Side-chain edits in a minibinder against a JAB domain-containing protein

The target is a JAB domain-containing protein from Bacteroidota, possibly one domain of a longer chain.

Target sequence: MVEVELSKKRIVLSDRLLEILERYKQIGKKDNEAGGILLGQVSEDGIFILKASAPCSADQASRTGFVRSKKKAQYIIDYEHVSSGGQTIYLGEWHTHSEPYPCPSQVDLRMITDQYDKNRLNENFVILLIKGTKGIYIGLKSNGKIKGMLINE

The binder is a miniprotein of 66 residues.

Starting sequence: NFKFLLDEELISIARNYLRKHGFTLKTLDKAAKKFTKFYEKRLGQKYSEPQKQFIKGILRMILESQ

The predicted pose of the binder on its target:
């Protein structure tokens, strides 16, 4: 597992999450981006990202972009919430880039801001995770600001 | 392992630098080289090649928003 700190919040990337990200990483520029949502738990000890939803045929994927299905995402969120007795919740978005050390695009930053605005009633943050071929970008939108970090693997 | 923090301060410094020197997406490679040297000097540290690639990505993201 990997731990980082952003905005004084401890964020834990579980081994299961890391395995899913590695499985779907975009090795070739001709491969489509993959993506989905992040799910996990929040406690006084931090934000625990436990799993990532897999891409599906309802998603809109290309070599340079990924837009996950709203219906699929909401179904997964509801299912995981009920199945965990309310402990597992939506934490944010993930997708892949073909570049080694990924940086969010302006489109990515606007998307996460929109999700943050939609999610304010449930959580005061949203996570953006971008899997490159050699590193991971993880960003946290909270208190109206985005802070992010590039992590080497 | 390494970590490189991206926050609002860095974005603001980079945006001002790009505007002051008139950089555009056409001159991104030159902007990345010059800004990296500028920022290394400001912080008193050197960046690795992965971190320089990430800095270039930050500049691209800013320039695309203009």

The site combines two parts of the target: a loop from P100 to S105, which leads into a helix bearing Q106 and L109, and a strand surface made of Y137 and I146 to L150. Every contact and every statement about binding here derives from predicted structures, and none from measurement.

Initially, the binder's N-terminal loop lies along the target strand, with F2, F4 and L6 making backbone hydrogen bonds to target N152, L150 and G148, respectively. The binder's third helix presents P50, Q53, F54, I58, M61 and S65, mainly to the target's loop and helix. Edits always refer to the binder, and each mutant is compared with the parent, the best design so far.

1. The G57->N mutant is predicted to be a looser binder than the parent. In the third helix, G57 just grazes target C103, and with asparagine there the binder cannot be placed reliably. Glycine has no side chain, so it may let the helix approach the target loop more closely than asparagine allows.

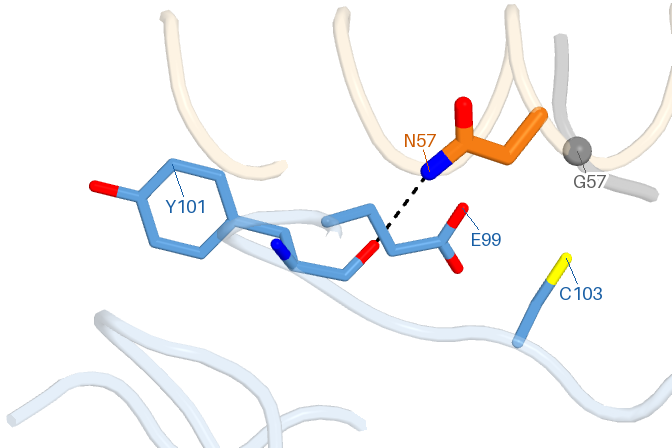
G57->N near target E99, Y101 and C103, with the old side chain in gray, the new one in orange and target residues in blue. These views use one predicted model apiece and draw its polar contacts as dashes; some don't hold up in repeat predictions, and the text doesn't count them.

2. The edits F2->L + F54->W loosen the predicted hold on the target. In the parent, F2 rests against target Y101, L150 and N152, while F54 sits among target P102, C103, Y137 and L150. The mutant's position is uncertain. Tryptophan may be too large for that nonpolar patch, but the two edits cannot be judged separately.

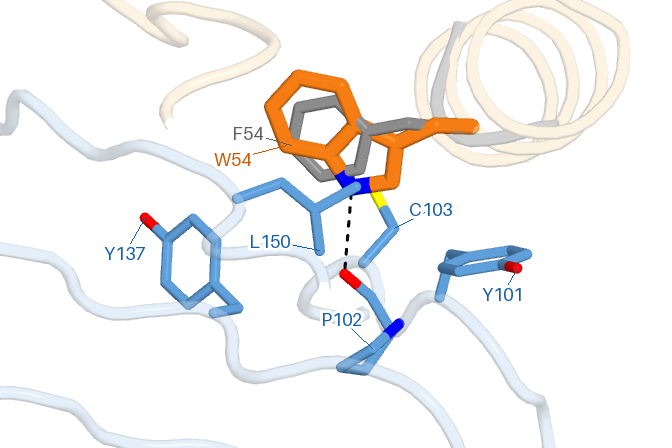
F54->W among target Y101, P102, C103, Y137 and L150.

3. The sequence containing S65->N is expected to bind about as tightly as the parent. Near the end of the third helix, both serine and asparagine touch target Q106. One small polar residue apparently serves as well as the other, and the parent is kept.

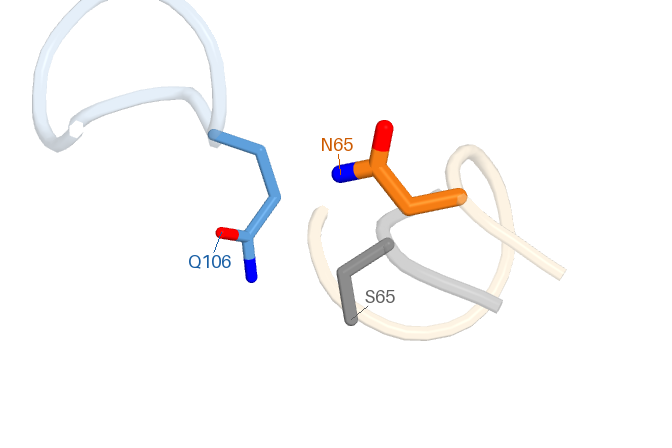
S65->N beside target Q106.

4. For D7->T, the computed verdict is roughly neutral for binding. The loop residue D7 only brushes target I146 and K147, so there may be little to lose. The mutant has no dependable placement, however, which leaves this reading tentative. D7 stays.

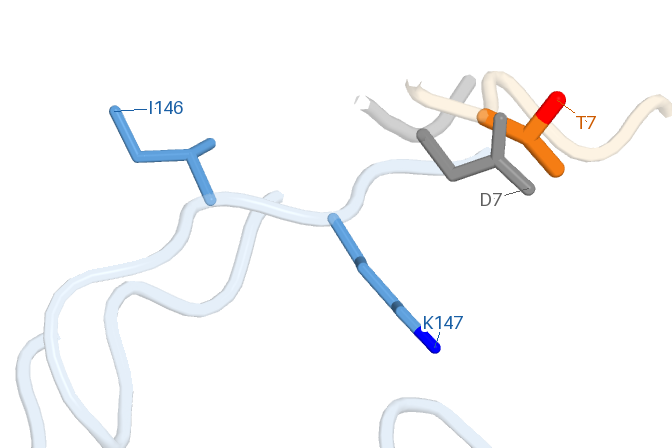
D7->T near target I146 and K147.

5. Predicted binding with L6->E worsens. The parent's L6 pairs its backbone with target G148, whereas the mutant finds no settled position. Glutamate has the same backbone groups, so the likelier difficulty is a charge placed against a largely nonpolar surface.

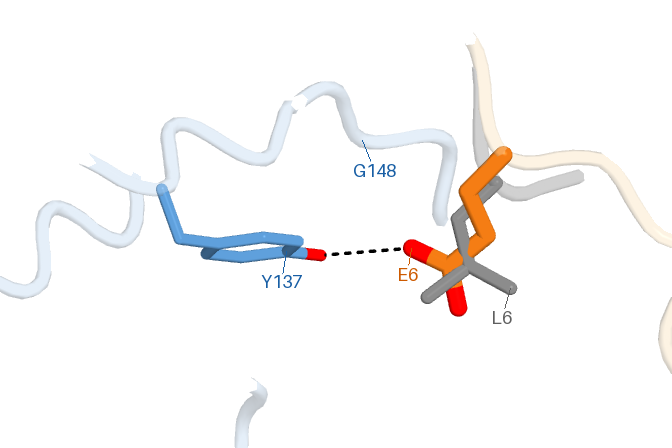
L6->E near target Y137 and G148.

6. The F4->I + F54->S mutant is modelled as a looser binder than the parent. F4 provides a backbone hydrogen bond to target L150, and F54 covers the patch around target C103 and Y137. The new contacts are uncertain. Small, polar serine would plausibly leave that patch unfilled, although either edit could be responsible.

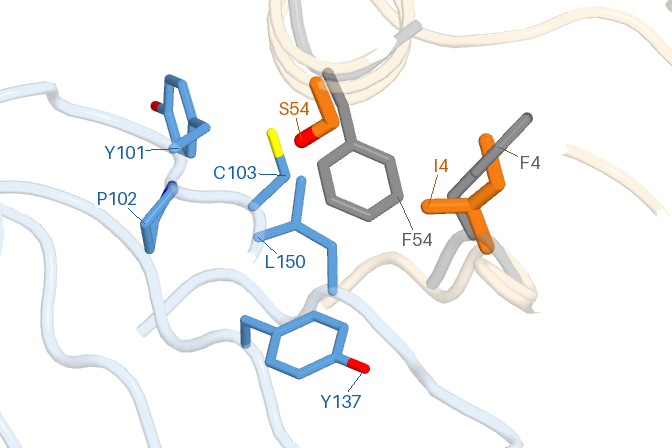
F4->I + F54->S with target Y101, P102, C103, Y137 and L150.

7. The edit F2->N makes the predicted hold far tighter. F2 lies against target Y101, L150 and N152 and bonds to the backbone of the last, but N2 keeps no lasting contact. The hydrogen bonds from binder K3 to the backbone of target E3 and from binder F4 to target L150 also disappear. These losses do not explain the gain. The mutant becomes the parent.

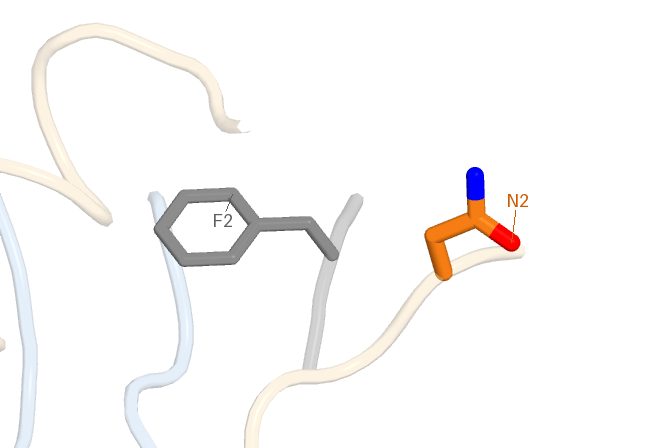
F2->N, with the old binder laid onto the new pose and no target residue near enough to draw.

8. The sequence containing F4->N is predicted to bind far more loosely. In the new parent, F4 only skims target G148, M149 and L150, yet asparagine leaves the complex poorly defined. Nonpolar character may matter here even though direct contact is light.

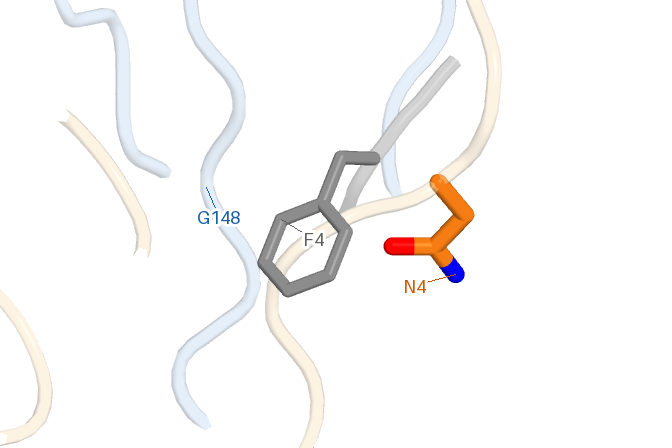
F4->N near target G148, with the mutant laid onto the parent's pose.

9. For F54->Y, the computed verdict is strongly destabilizing for binding. F54 nestles among target P102, C103, Y137 and L150, and no trustworthy arrangement emerges with tyrosine. The only addition is a hydroxyl group, which probably lacks either room or a hydrogen-bond partner in this patch.

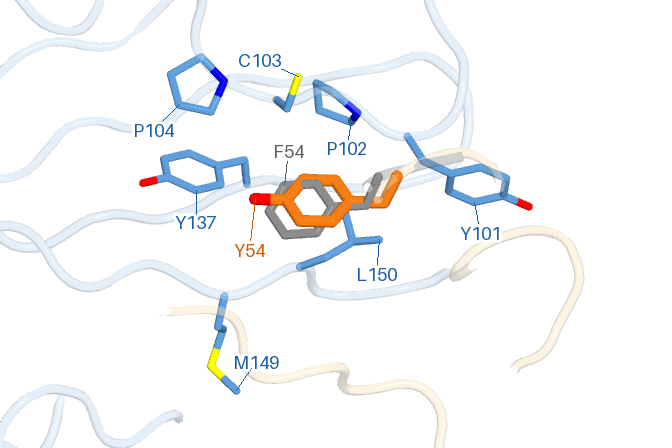
F54->Y among target Y101, P102, C103, P104, Y137, M149 and L150.

10. Predicted binding with F4->R worsens greatly. The light contact of F4 with the target strand gives way to an uncertain placement. Long, charged arginine fares much as small, neutral asparagine does, suggesting that polarity is their shared drawback.

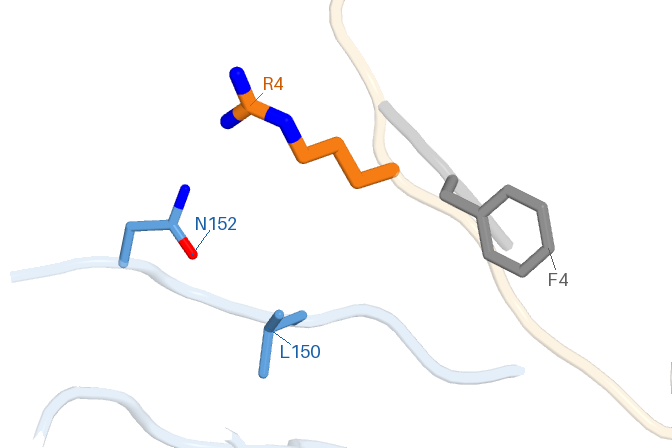
F4->R near target L150 and N152.

11. The S65->L mutant is expected to be a looser binder than the parent. Leucine touches target Q106 just as serine does, so the contacts alone give no explanation. Since asparagine is tolerated, a polar side chain may simply be a better neighbor for the glutamine amide.

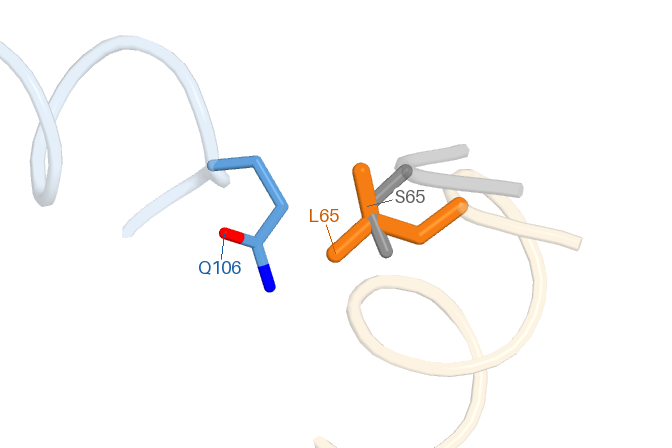
S65->L beside target Q106.

12. The edit G57->V makes the modelled hold far looser. Glycine sits just within reach of target C103, and with valine the binder has no clear position. A branched side chain probably crowds the target loop, in keeping with the result for asparagine.

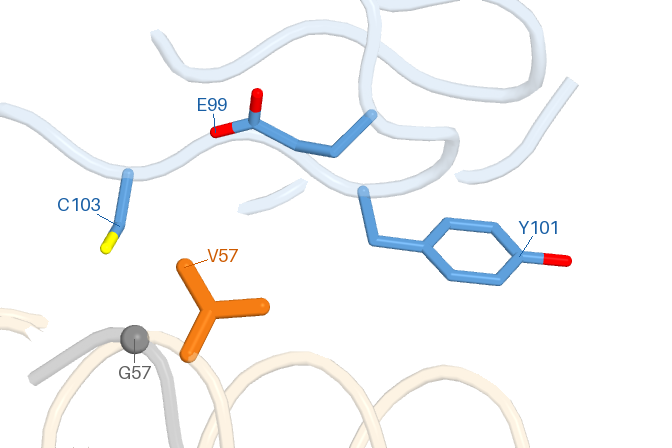
G57->V near target E99, Y101 and C103.

13. The sequence containing E8->F is predicted to bind far more loosely. In the binder's first helix, E8 leans on target K145, while the mutant's contacts cannot be established. An acidic side chain complements lysine, and a bulky aromatic ring may fit that setting poorly.

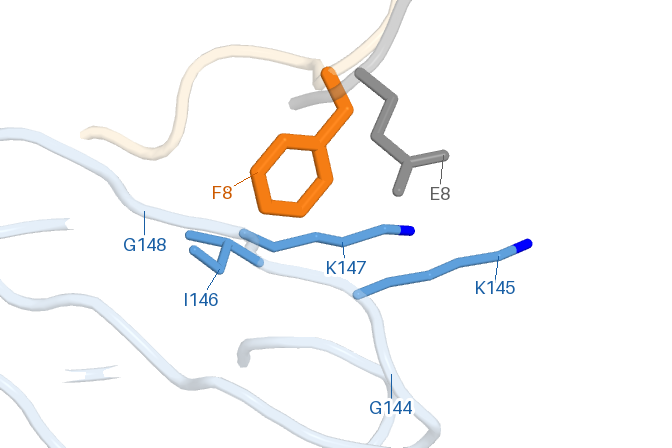
E8->F near target G144 to G148, with the mutant laid onto the parent's pose.

14. For G57->M, the computed verdict is strongly destabilizing for binding. The close approach to target C103 again gives way to an ill-defined complex. Methionine is flexible and suits helices, so lack of space is the simplest inference covering it, valine and asparagine.

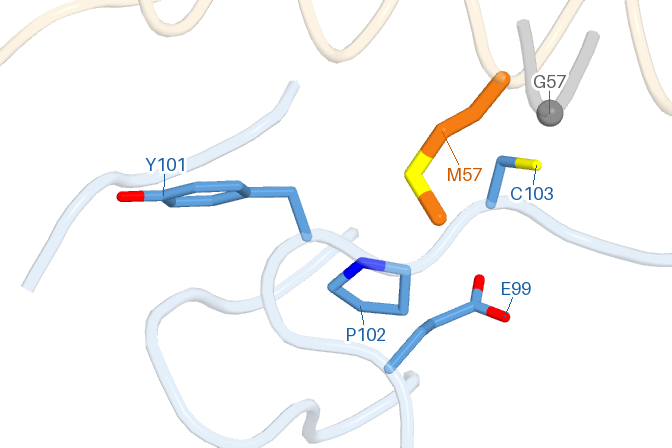
G57->M near target E99, Y101, P102 and C103.

15. Predicted binding with F4->V improves greatly. F4 grazes target G148, M149 and L150, and V4 only the first two. Meanwhile binder F54 gains contact with target M149 and loses target P102. Valine is compact, nonpolar and inclined to an extended backbone, which may help the binder settle along the strand. The parent now carries F2->N + F4->V.

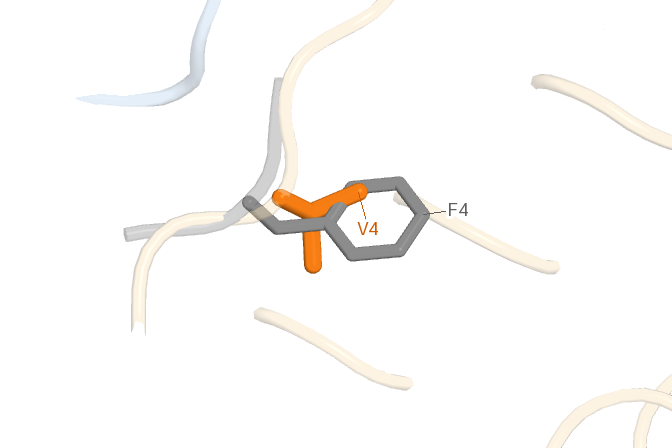
F4->V, with no target residue near enough to draw.

16. The E8->D mutant is predicted to be about as tight a binder as the parent. E8 now forms a salt bridge with target K145, whereas the shorter aspartate scarcely reaches target K145 and I146. The bridge thus seems dispensable, at least while the negative charge remains. E8 is retained.

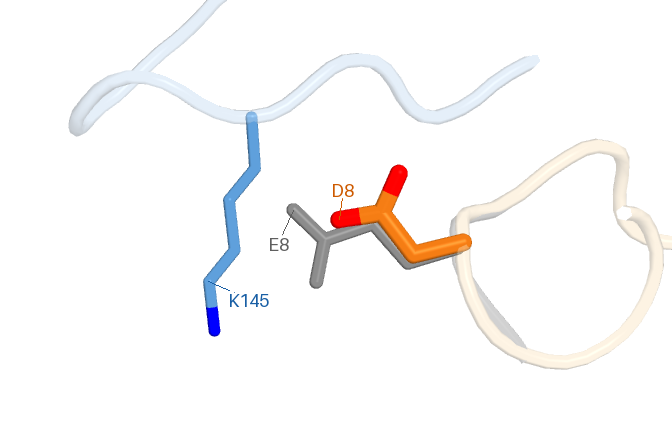
E8->D beside target K145.

17. The edits F54->I + S65->N loosen the predicted hold. F54 contacts target C103, Y137, M149 and L150, but the binder shifts and I54 meets target Y101, L150, I151 and N152. N65 loses touch with target Q106. Binder N2 gains hydrogen bonds to target N152, and binder K3 meets target V4, while binder L6, E8 and P50 lose their packing against target G148, K145 and Y101, respectively. Because S65->N alone is neutral in an earlier parent, F54->I is the likelier cause, though it is not isolated.

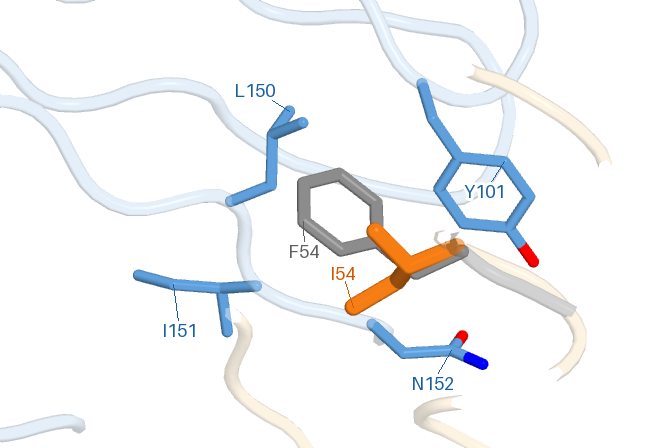
F54->I with target Y101, L150, I151 and N152, the old binder laid onto the new pose.

18. The sequence containing L5->I + L6->F is predicted to bind more tightly. L5 rests on target K147, whereas I5 only brushes target G148 and M149. F6 keeps leucine's contacts with target P104, Y137 and G148, including the backbone hydrogen bond, and also reaches target L109 and I146. Binder D7 gains a salt bridge to target K147, and binder Q51 touches target L150 and bonds to its backbone. Binder E8 and M61 lose their packing against target K145 and L109, respectively. The larger ring plausibly fills the nonpolar surface better, but the credit belongs to the pair, and both edits are kept.

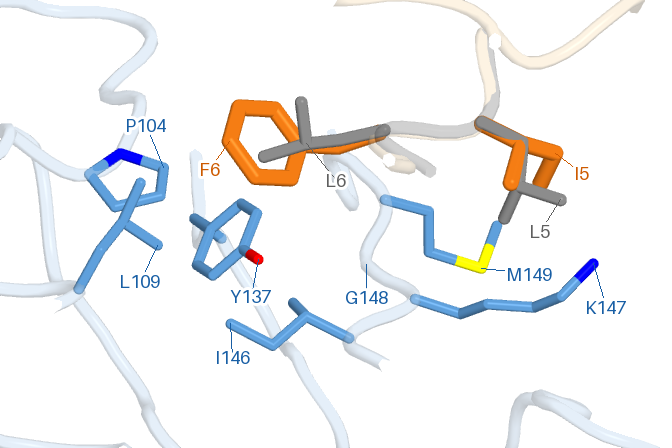
L5->I + L6->F with target P104, L109, Y137 and I146 to M149.

The best design carries F2->N + F4->V + L5->I + L6->F. It is predicted to bind far more tightly than the starting design, and its interface is modelled with confidence.

Final sequence: NNKVIFDEELISIARNYLRKHGFTLKTLDKAAKKFTKFYEKRLGQKYSEPQKQFIKGILRMILESQ

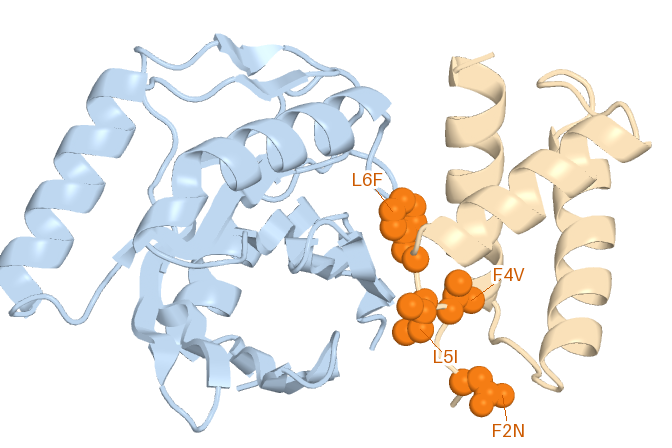
The whole final complex, with the target in pale blue, the binder in pale orange and side chains that differ from the start as orange spheres.

Against this target, the predictions favor two nonpolar anchors around target Y137. Binder F54 covers target P102, C103, M149 and L150, and binder F6, introduced together with I5, spans target P104, L109 and I146 while pairing its backbone with target G148. The binder's third helix adds P50 and Q53 against target Y101, I58 against target C103, and M61 against target S105 and Q106. Polar links join binder K3 and Q51 to target N152, and binder D7 to target K147.

Around these contacts, the predictions favor a binder with glycine at 57, compact nonpolar valine at 4, asparagine over phenylalanine at 2, an acidic residue at 8 and a small polar one at 65. They argue against adding a side chain at 57, placing polar residues at 4 or a negative charge at 6, putting bulky nonpolar groups at 8 or 65, and replacing F54, even with tyrosine.